Side-chain variants of a nanobody against a Dickeya YCII-related domain-containing protein

The surface covered by the nanobody on its target, a YCII-related domain-containing protein from Dickeya, spanned helices, strands and loops. It combined aromatic and aliphatic side chains with scattered charges and an acidic loop. All structures and binding outcomes here were computed, and none was measured experimentally.

Target sequence: MLHAITLEYSSTKHELEKHIDAHKKWLADNIKQGRVVFAGPLEDGTGGFILAYASDSAAVTAALSDDPFVNLGLVRVDIKTIEPAICSGHFYAGWAGDAKAL

Starting nanobody: ELQLVESGGGLVQAGGSLTVSCAASGSIDDLNIWGWSRQAPGKERELVAEILMLDYIYYADTVKGRFTISRDNAKNTLYLQMNSLKPEDTAMYYCAAIYYDPERRKATDYWGQGTQVTVSG

Residues were numbered sequentially along each chain, without an antibody numbering scheme. In the starting design, the initial running best, CDR1 touched target Thr12, Lys13, Asp44 and Gly45. CDR2 lay against target Tyr9, Lys13, Pro41, Gly45 and Phe69, while CDR3 met Glu8, Ser10, Thr46 and Arg76.

(1) With Leu54 to Lys and Tyr56 to Asn, predicted affinity sank far below the running best. Leu54 had rested against target Tyr9 and Phe69, and Tyr56 against target Pro41. The variant could not be placed reliably, perhaps because charged and polar replacements suited these nonpolar partners poorly.

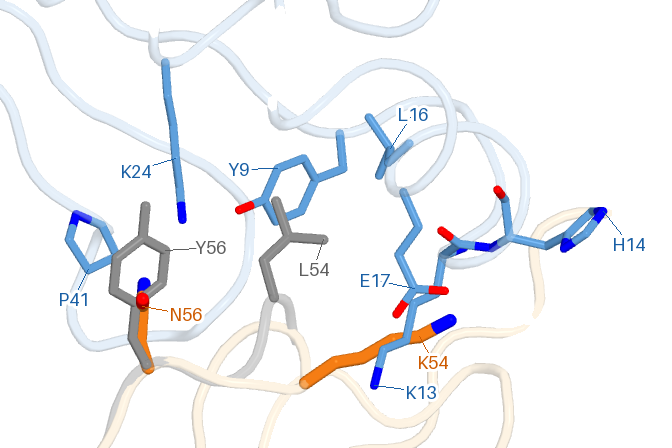
Leu54 to Lys and Tyr56 to Asn laid onto the earlier pose (old side chains gray, new orange), with target Tyr9, Lys24 and Pro41 in blue. Throughout, dashed lines are the polar contacts of just the one model drawn; only those that persist from model to model count as bonds in the text.

(2) Ile33 to Asn and Pro102 to Trp, set against the running best, left the latter a large predicted binding advantage. Ile33 had touched target Asp44, while Pro102 had met target Ser10 and hydrogen-bonded through its backbone to Arg76. No dependable pose emerged, so crowding by tryptophan remained only a possibility.

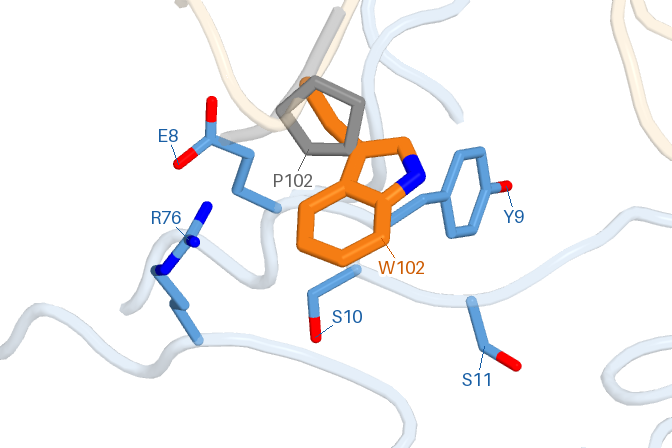
Pro102 to Trp, near target Ser10 and Arg76.

(3) The effect of Leu54 to Phe and Ala107 to Lys was to raise predicted affinity, and both were carried forward. Phe54 kept target Tyr9 and Phe69 and added Leu16, Glu17 and Ile20, suggesting that the ring filled this largely hydrophobic patch better. Lys107 reached target Asp44, whereas alanine had lacked a steady partner. Either swap could have offset the loss of binder Asp55's salt bridge to target Lys13.

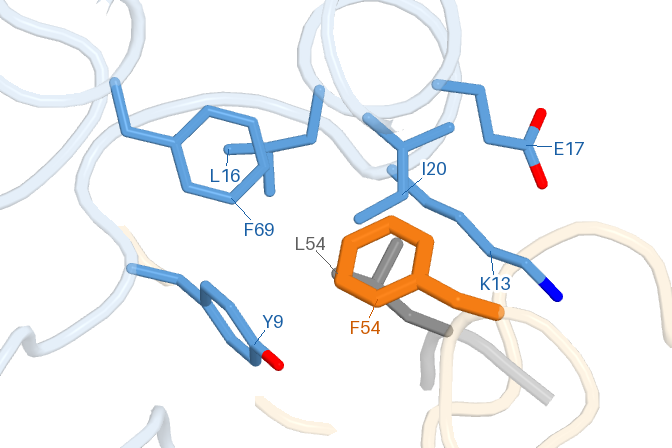
Leu54 to Phe, among target Tyr9, Leu16, Ile20 and Phe69.

(4) Given Ile33 to Asp and Trp34 to Val, the binder was expected to bind better, and both swaps were kept. Asp33 replaced packing against target Gly45 with a hydrogen bond to its backbone, and binder Ile98 gained contact with target Asp44. Neither residue at position 34 touched the target steadily, so any contribution there was presumably indirect.

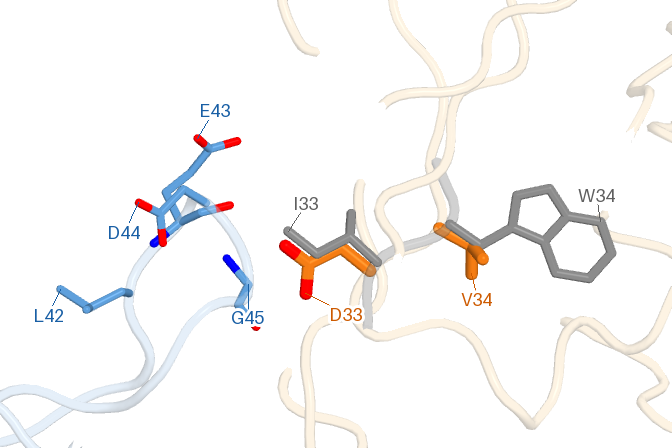
Ile33 to Asp and Trp34 to Val, with target Asp44 and Gly45.

(5) For Ile98 to His with Pro102 to Leu, modelled affinity fell well below the running best. His98 only grazed target Asp44, where isoleucine had packed. Leu102 spread along target Tyr9 to Thr12 but lacked proline's backbone hydrogen bond to Arg76. Wider contact apparently did not compensate for these losses.

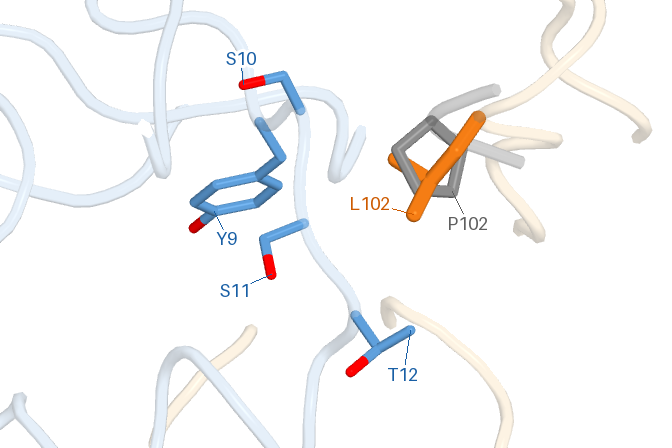
Pro102 to Leu, along target Tyr9 to Thr12.

(6) Between Tyr100 to Arg with Arg105 to Gly and the running best, predicted binding strongly favored the latter. Tyr100 had hydrogen-bonded to target Glu8 and touched Thr46, and Arg105 had formed a salt bridge with the same glutamate. The variant had no trustworthy pose, suggesting that a relocated arginine could not replace this arrangement.

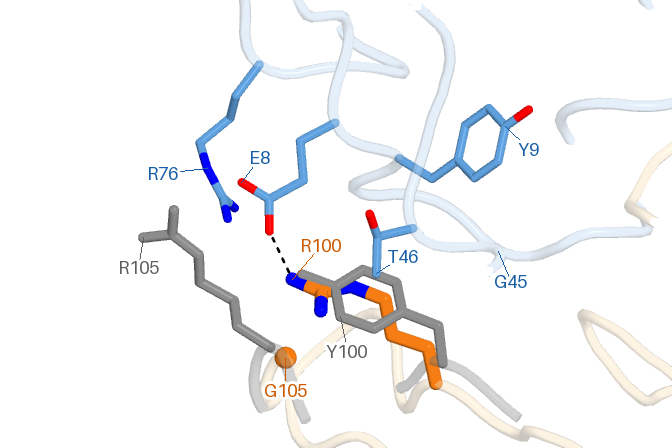
Tyr100 to Arg and Arg105 to Gly, with target Glu8, Thr46 and Arg76.

(7) Asp33 to Val and Ile98 to Val together raised computed affinity, giving a new running best. Position 33 lost its hydrogen bond to target Gly45, and both valines merely brushed the acidic loop, while binder Glu50 and Leu52 gained contact with target Glu43. Removing a negative charge near target Glu43 and Asp44 may have eased repulsion.

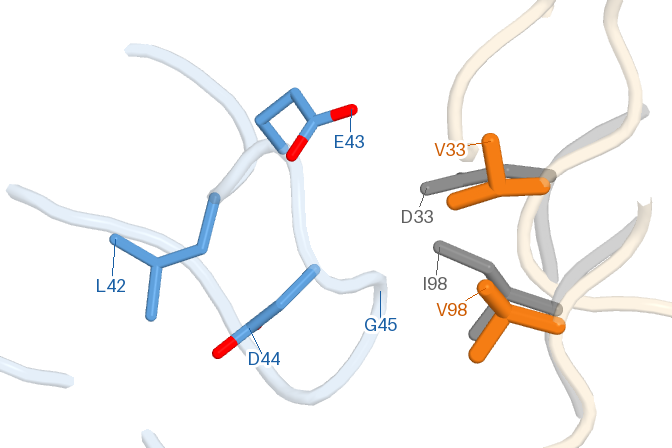
Asp33 to Val and Ile98 to Val, beside target Glu43, Asp44 and Gly45.

(8) Given Phe54 to Leu and Tyr100 to Ser, the binder was predicted to bind far worse. Leu54 no longer reached target Glu17 or Ile20. Ser100 lost target Glu8 and Tyr9 and scarcely met Thr46. Binder Asp55 regained its salt bridge to target Lys13, apparently too little to make up for both rings.

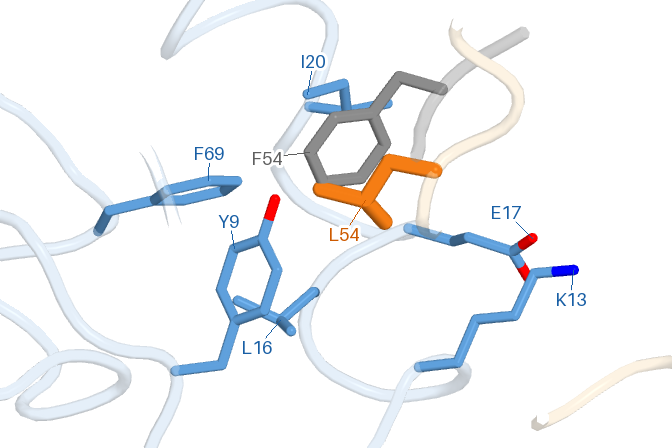
Phe54 to Leu, with target Tyr9, Glu17, Ile20 and Phe69.

(9) With Leu52 to His and Tyr56 to Arg, predicted affinity dropped far beneath the running best. His52 kept target Glu43 but lost Pro41. Arg56 kept target Pro41 but lost Lys24, an unlikely partner for another positive side chain. Binder Phe54 also parted from target Phe69, suggesting a wider disturbance of CDR2.

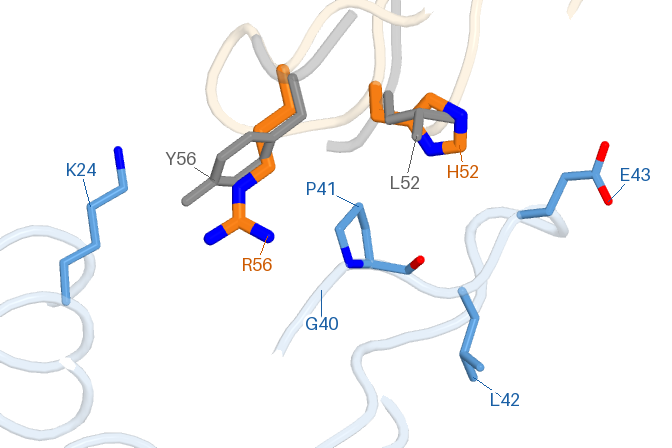
Leu52 to His and Tyr56 to Arg, near target Lys24, Pro41 and Glu43.

(10) Comparing Phe54 to Met and Tyr56 to Trp with the running best put the variant at a large predicted disadvantage. Trp56 retained tyrosine's partners, target Lys24 and Pro41. Met54 held target Ile20 and Phe69 but exchanged Tyr9, Leu16 and Glu17 for His23 and a backbone hydrogen bond to Lys24. The flexible chain may have filled the patch less well than a ring.

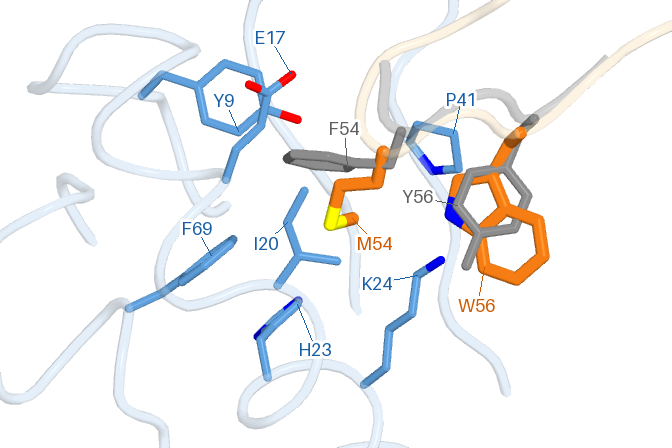
Phe54 to Met and Tyr56 to Trp, with target Ile20, His23, Lys24 and Pro41.

(11) Asp29 to Trp and Arg105 to Trp sharply lowered modelled affinity. Trp29 lay against target Lys13, His14 and Glu17, and Trp105 against target Arg76, but the respective salt bridges to target Lys13 and Glu8 disappeared. Charge pairing seemed to suit these polar sites better than bulk.

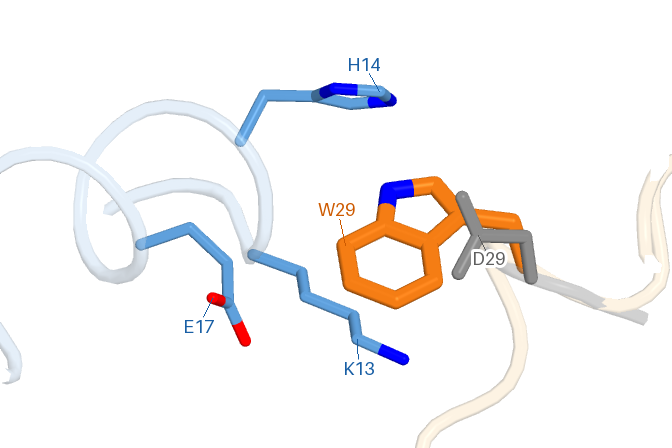
Asp29 to Trp, beside target Lys13, His14 and Glu17.

(12) A binder given Pro102 to Thr and Lys107 to Tyr was expected to bind much more weakly. Thr102 preserved the backbone hydrogen bond to target Arg76 and traded Ser11 for Tyr9. Tyr107 lost target Asp44 and only skimmed Thr46. Losing proline's rigidity, lysine's charge or both could have been responsible.

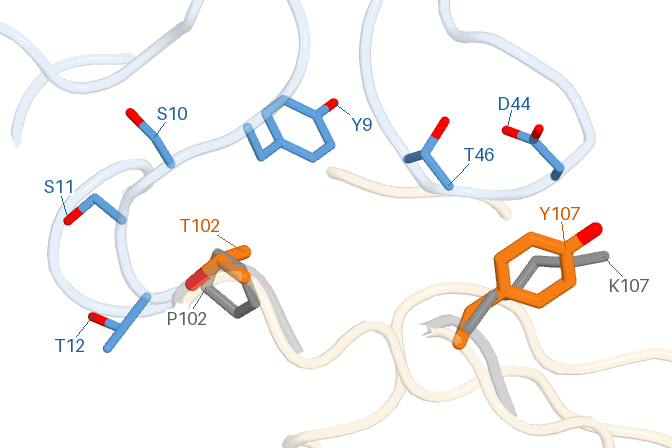
Pro102 to Thr and Lys107 to Tyr, with target Ser10, Asp44 and Thr46.

(13) For Met53 to Ile with Tyr100 to Leu, computed affinity sank well below the running best. Ile53 retained methionine's partners, target Tyr9 and Lys13. Leu100 kept target Tyr9 and Thr46 but had no hydroxyl to offer Glu8. That missing hydrogen bond was a plausible cause, although binder Leu31 also lost its backbone bond to target Lys13.

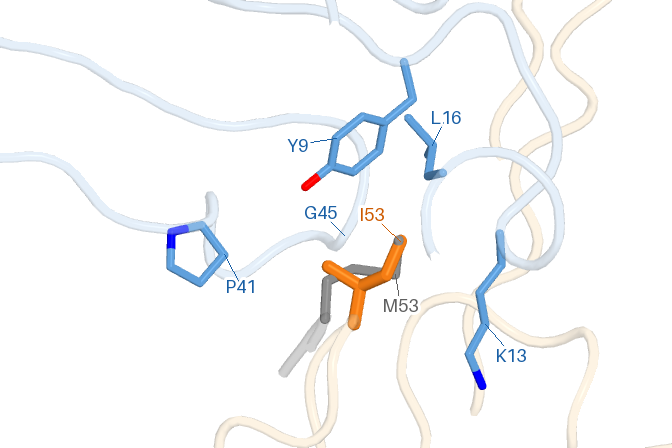
Met53 to Ile, near target Tyr9 and Lys13.

(14) Asn32 to Trp with Tyr56 to Met, weighed against the running best, ceded a wide advantage in predicted binding. Asn32 had hydrogen-bonded to the backbone of target Gly45, whereas tryptophan lay against Tyr9, Lys13 and Leu16. Met56 lost target Lys24. Binder Glu50 and Leu52 also left target Glu43, suggesting a poorer fit along the acidic loop.

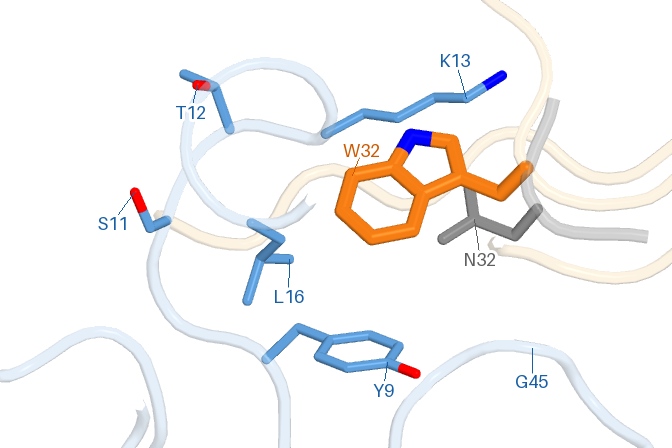
Asn32 to Trp, with target Tyr9, Lys13, Leu16 and Gly45.

(15) The effect of Pro102 to Ser and Arg105 to Trp was a steep fall in predicted affinity. Ser102 hydrogen-bonded to the backbone of target Ser11 but lost the bond to Arg76. Trp105 touched target Glu8 and Arg76 without a salt bridge. A looser CDR3 and the missing charge pair may both have mattered.

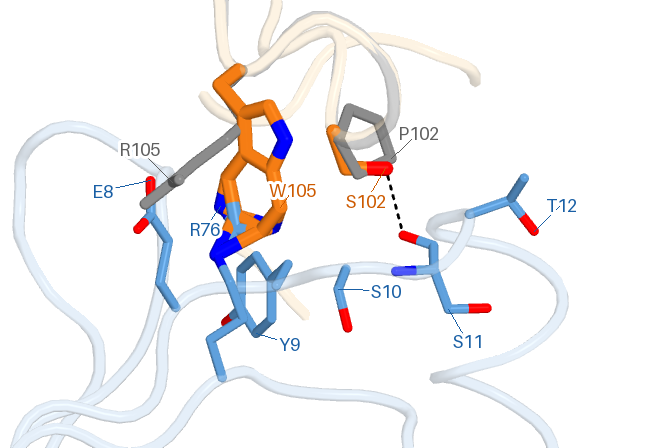
Pro102 to Ser and Arg105 to Trp, near target Glu8, Ser11 and Arg76.

(16) Given Phe54 to Ile and Tyr100 to Ile, the binder was predicted to bind far worse, and its placement was uncertain. Branched aliphatic chains probably could not reproduce Phe54's reach across the hydrophobic patch or Tyr100's hydrogen bond to target Glu8.

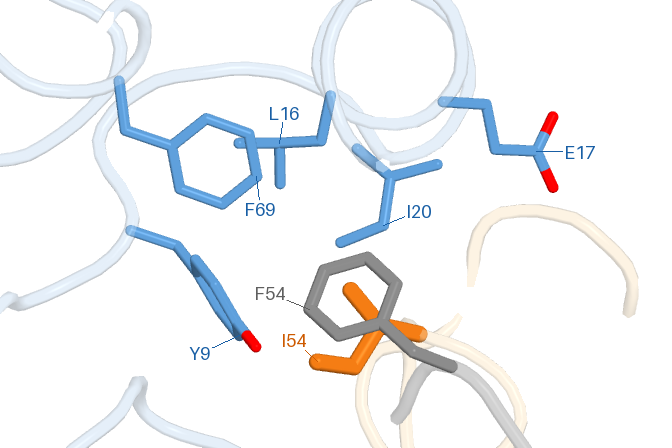
Phe54 to Ile, with target Tyr9, Leu16, Ile20 and Phe69.

(17) With Glu50 to Asp and Phe54 to Trp, predicted affinity stayed about level with the running best, which was retained. Trp54 kept most of the patch, losing target Phe69 but hydrogen-bonding to Tyr9. Asp50 stopped packing against target Glu43 while remaining near its like charge, and binder Tyr56 and Lys107 lost target Lys24 and Asp44, respectively. A larger aromatic thus appeared tolerable at position 54.

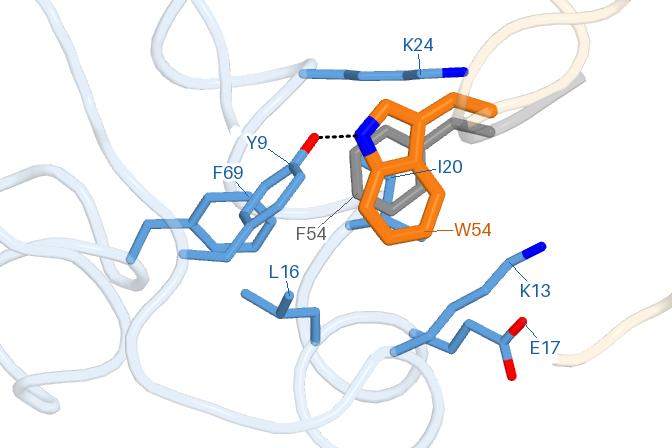
Phe54 to Trp, among target Tyr9, Leu16, Ile20 and Phe69.

(18) Between Pro102 to Leu with Lys107 to Asn and the running best, modelled binding heavily favored the latter. Leu102 again spread along target Tyr9 to Thr12 without bonding to Arg76. Asn107 hydrogen-bonded to the backbone of target Asp44, perhaps a poor substitute for a positive side chain against that acid.

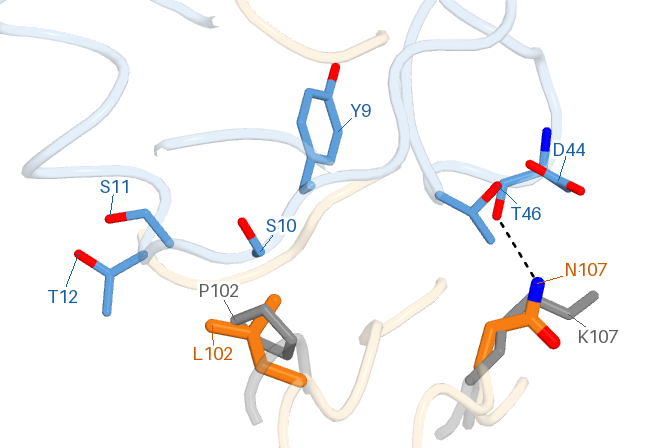
Pro102 to Leu and Lys107 to Asn, with target Tyr9 to Thr12 and Asp44.

(19) Lys106 to Ile and Lys107 to Arg left predicted affinity essentially unchanged, and neither was kept. Position 106 had no steady target contact before or after. Arg107 preserved the positive charge against target Asp44 and added a hydrogen bond to its backbone, without evident benefit.

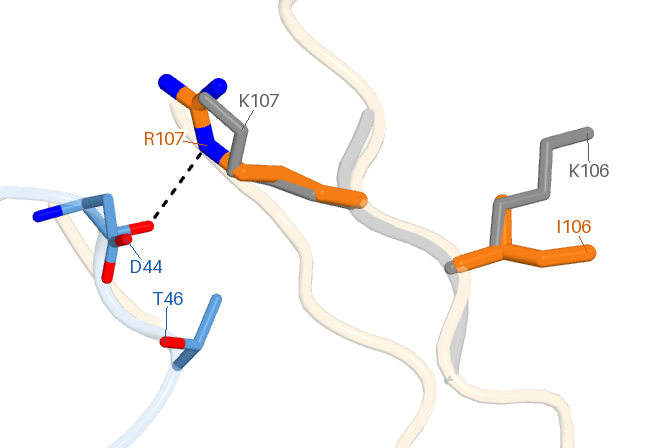
Lys106 to Ile and Lys107 to Arg, with target Asp44 and Thr46.

The overall best was variant 7, predicted to bind far better than the start. It differed from the start by Ile33 to Val, Trp34 to Val, Leu54 to Phe, Ile98 to Val and Ala107 to Lys.

Final nanobody: ELQLVESGGGLVQAGGSLTVSCAASGSIDDLNVVGWSRQAPGKERELVAEILMFDYIYYADTVKGRFTISRDNAKNTLYLQMNSLKPEDTAMYYCAAVYYDPERRKKTDYWGQGTQVTVSG

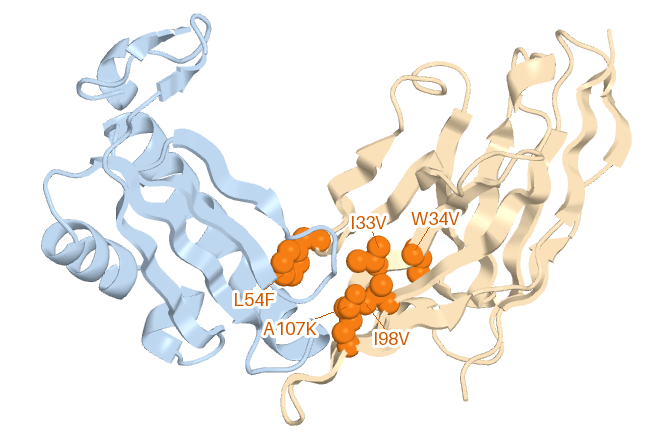
The final complex, with the target pale blue, the binder pale orange and side chains differing from the start as orange spheres.

Because swaps came in pairs, preferences at single positions remained inferences. In CDR2, the predictions favored an aromatic at position 54 against target Tyr9, Leu16 and Ile20, flanked by Leu52 and Tyr56 over target Pro41. In CDR3, they favored Tyr100 and Arg105 bonding to target Glu8, proline at 102 beside target Ser10 and Arg76, and a positive side chain at 107 against target Asp44. In CDR1, they favored Asp29 paired with target Lys13 and Asn32 bonded to target Gly45. Small nonpolar valines suited binder positions 33, 34 and 98 despite little direct contact. The predictions disfavored variants that removed the interface rings, replaced the proline or traded salt bridges for bulk, even when the new side chain touched more of the target.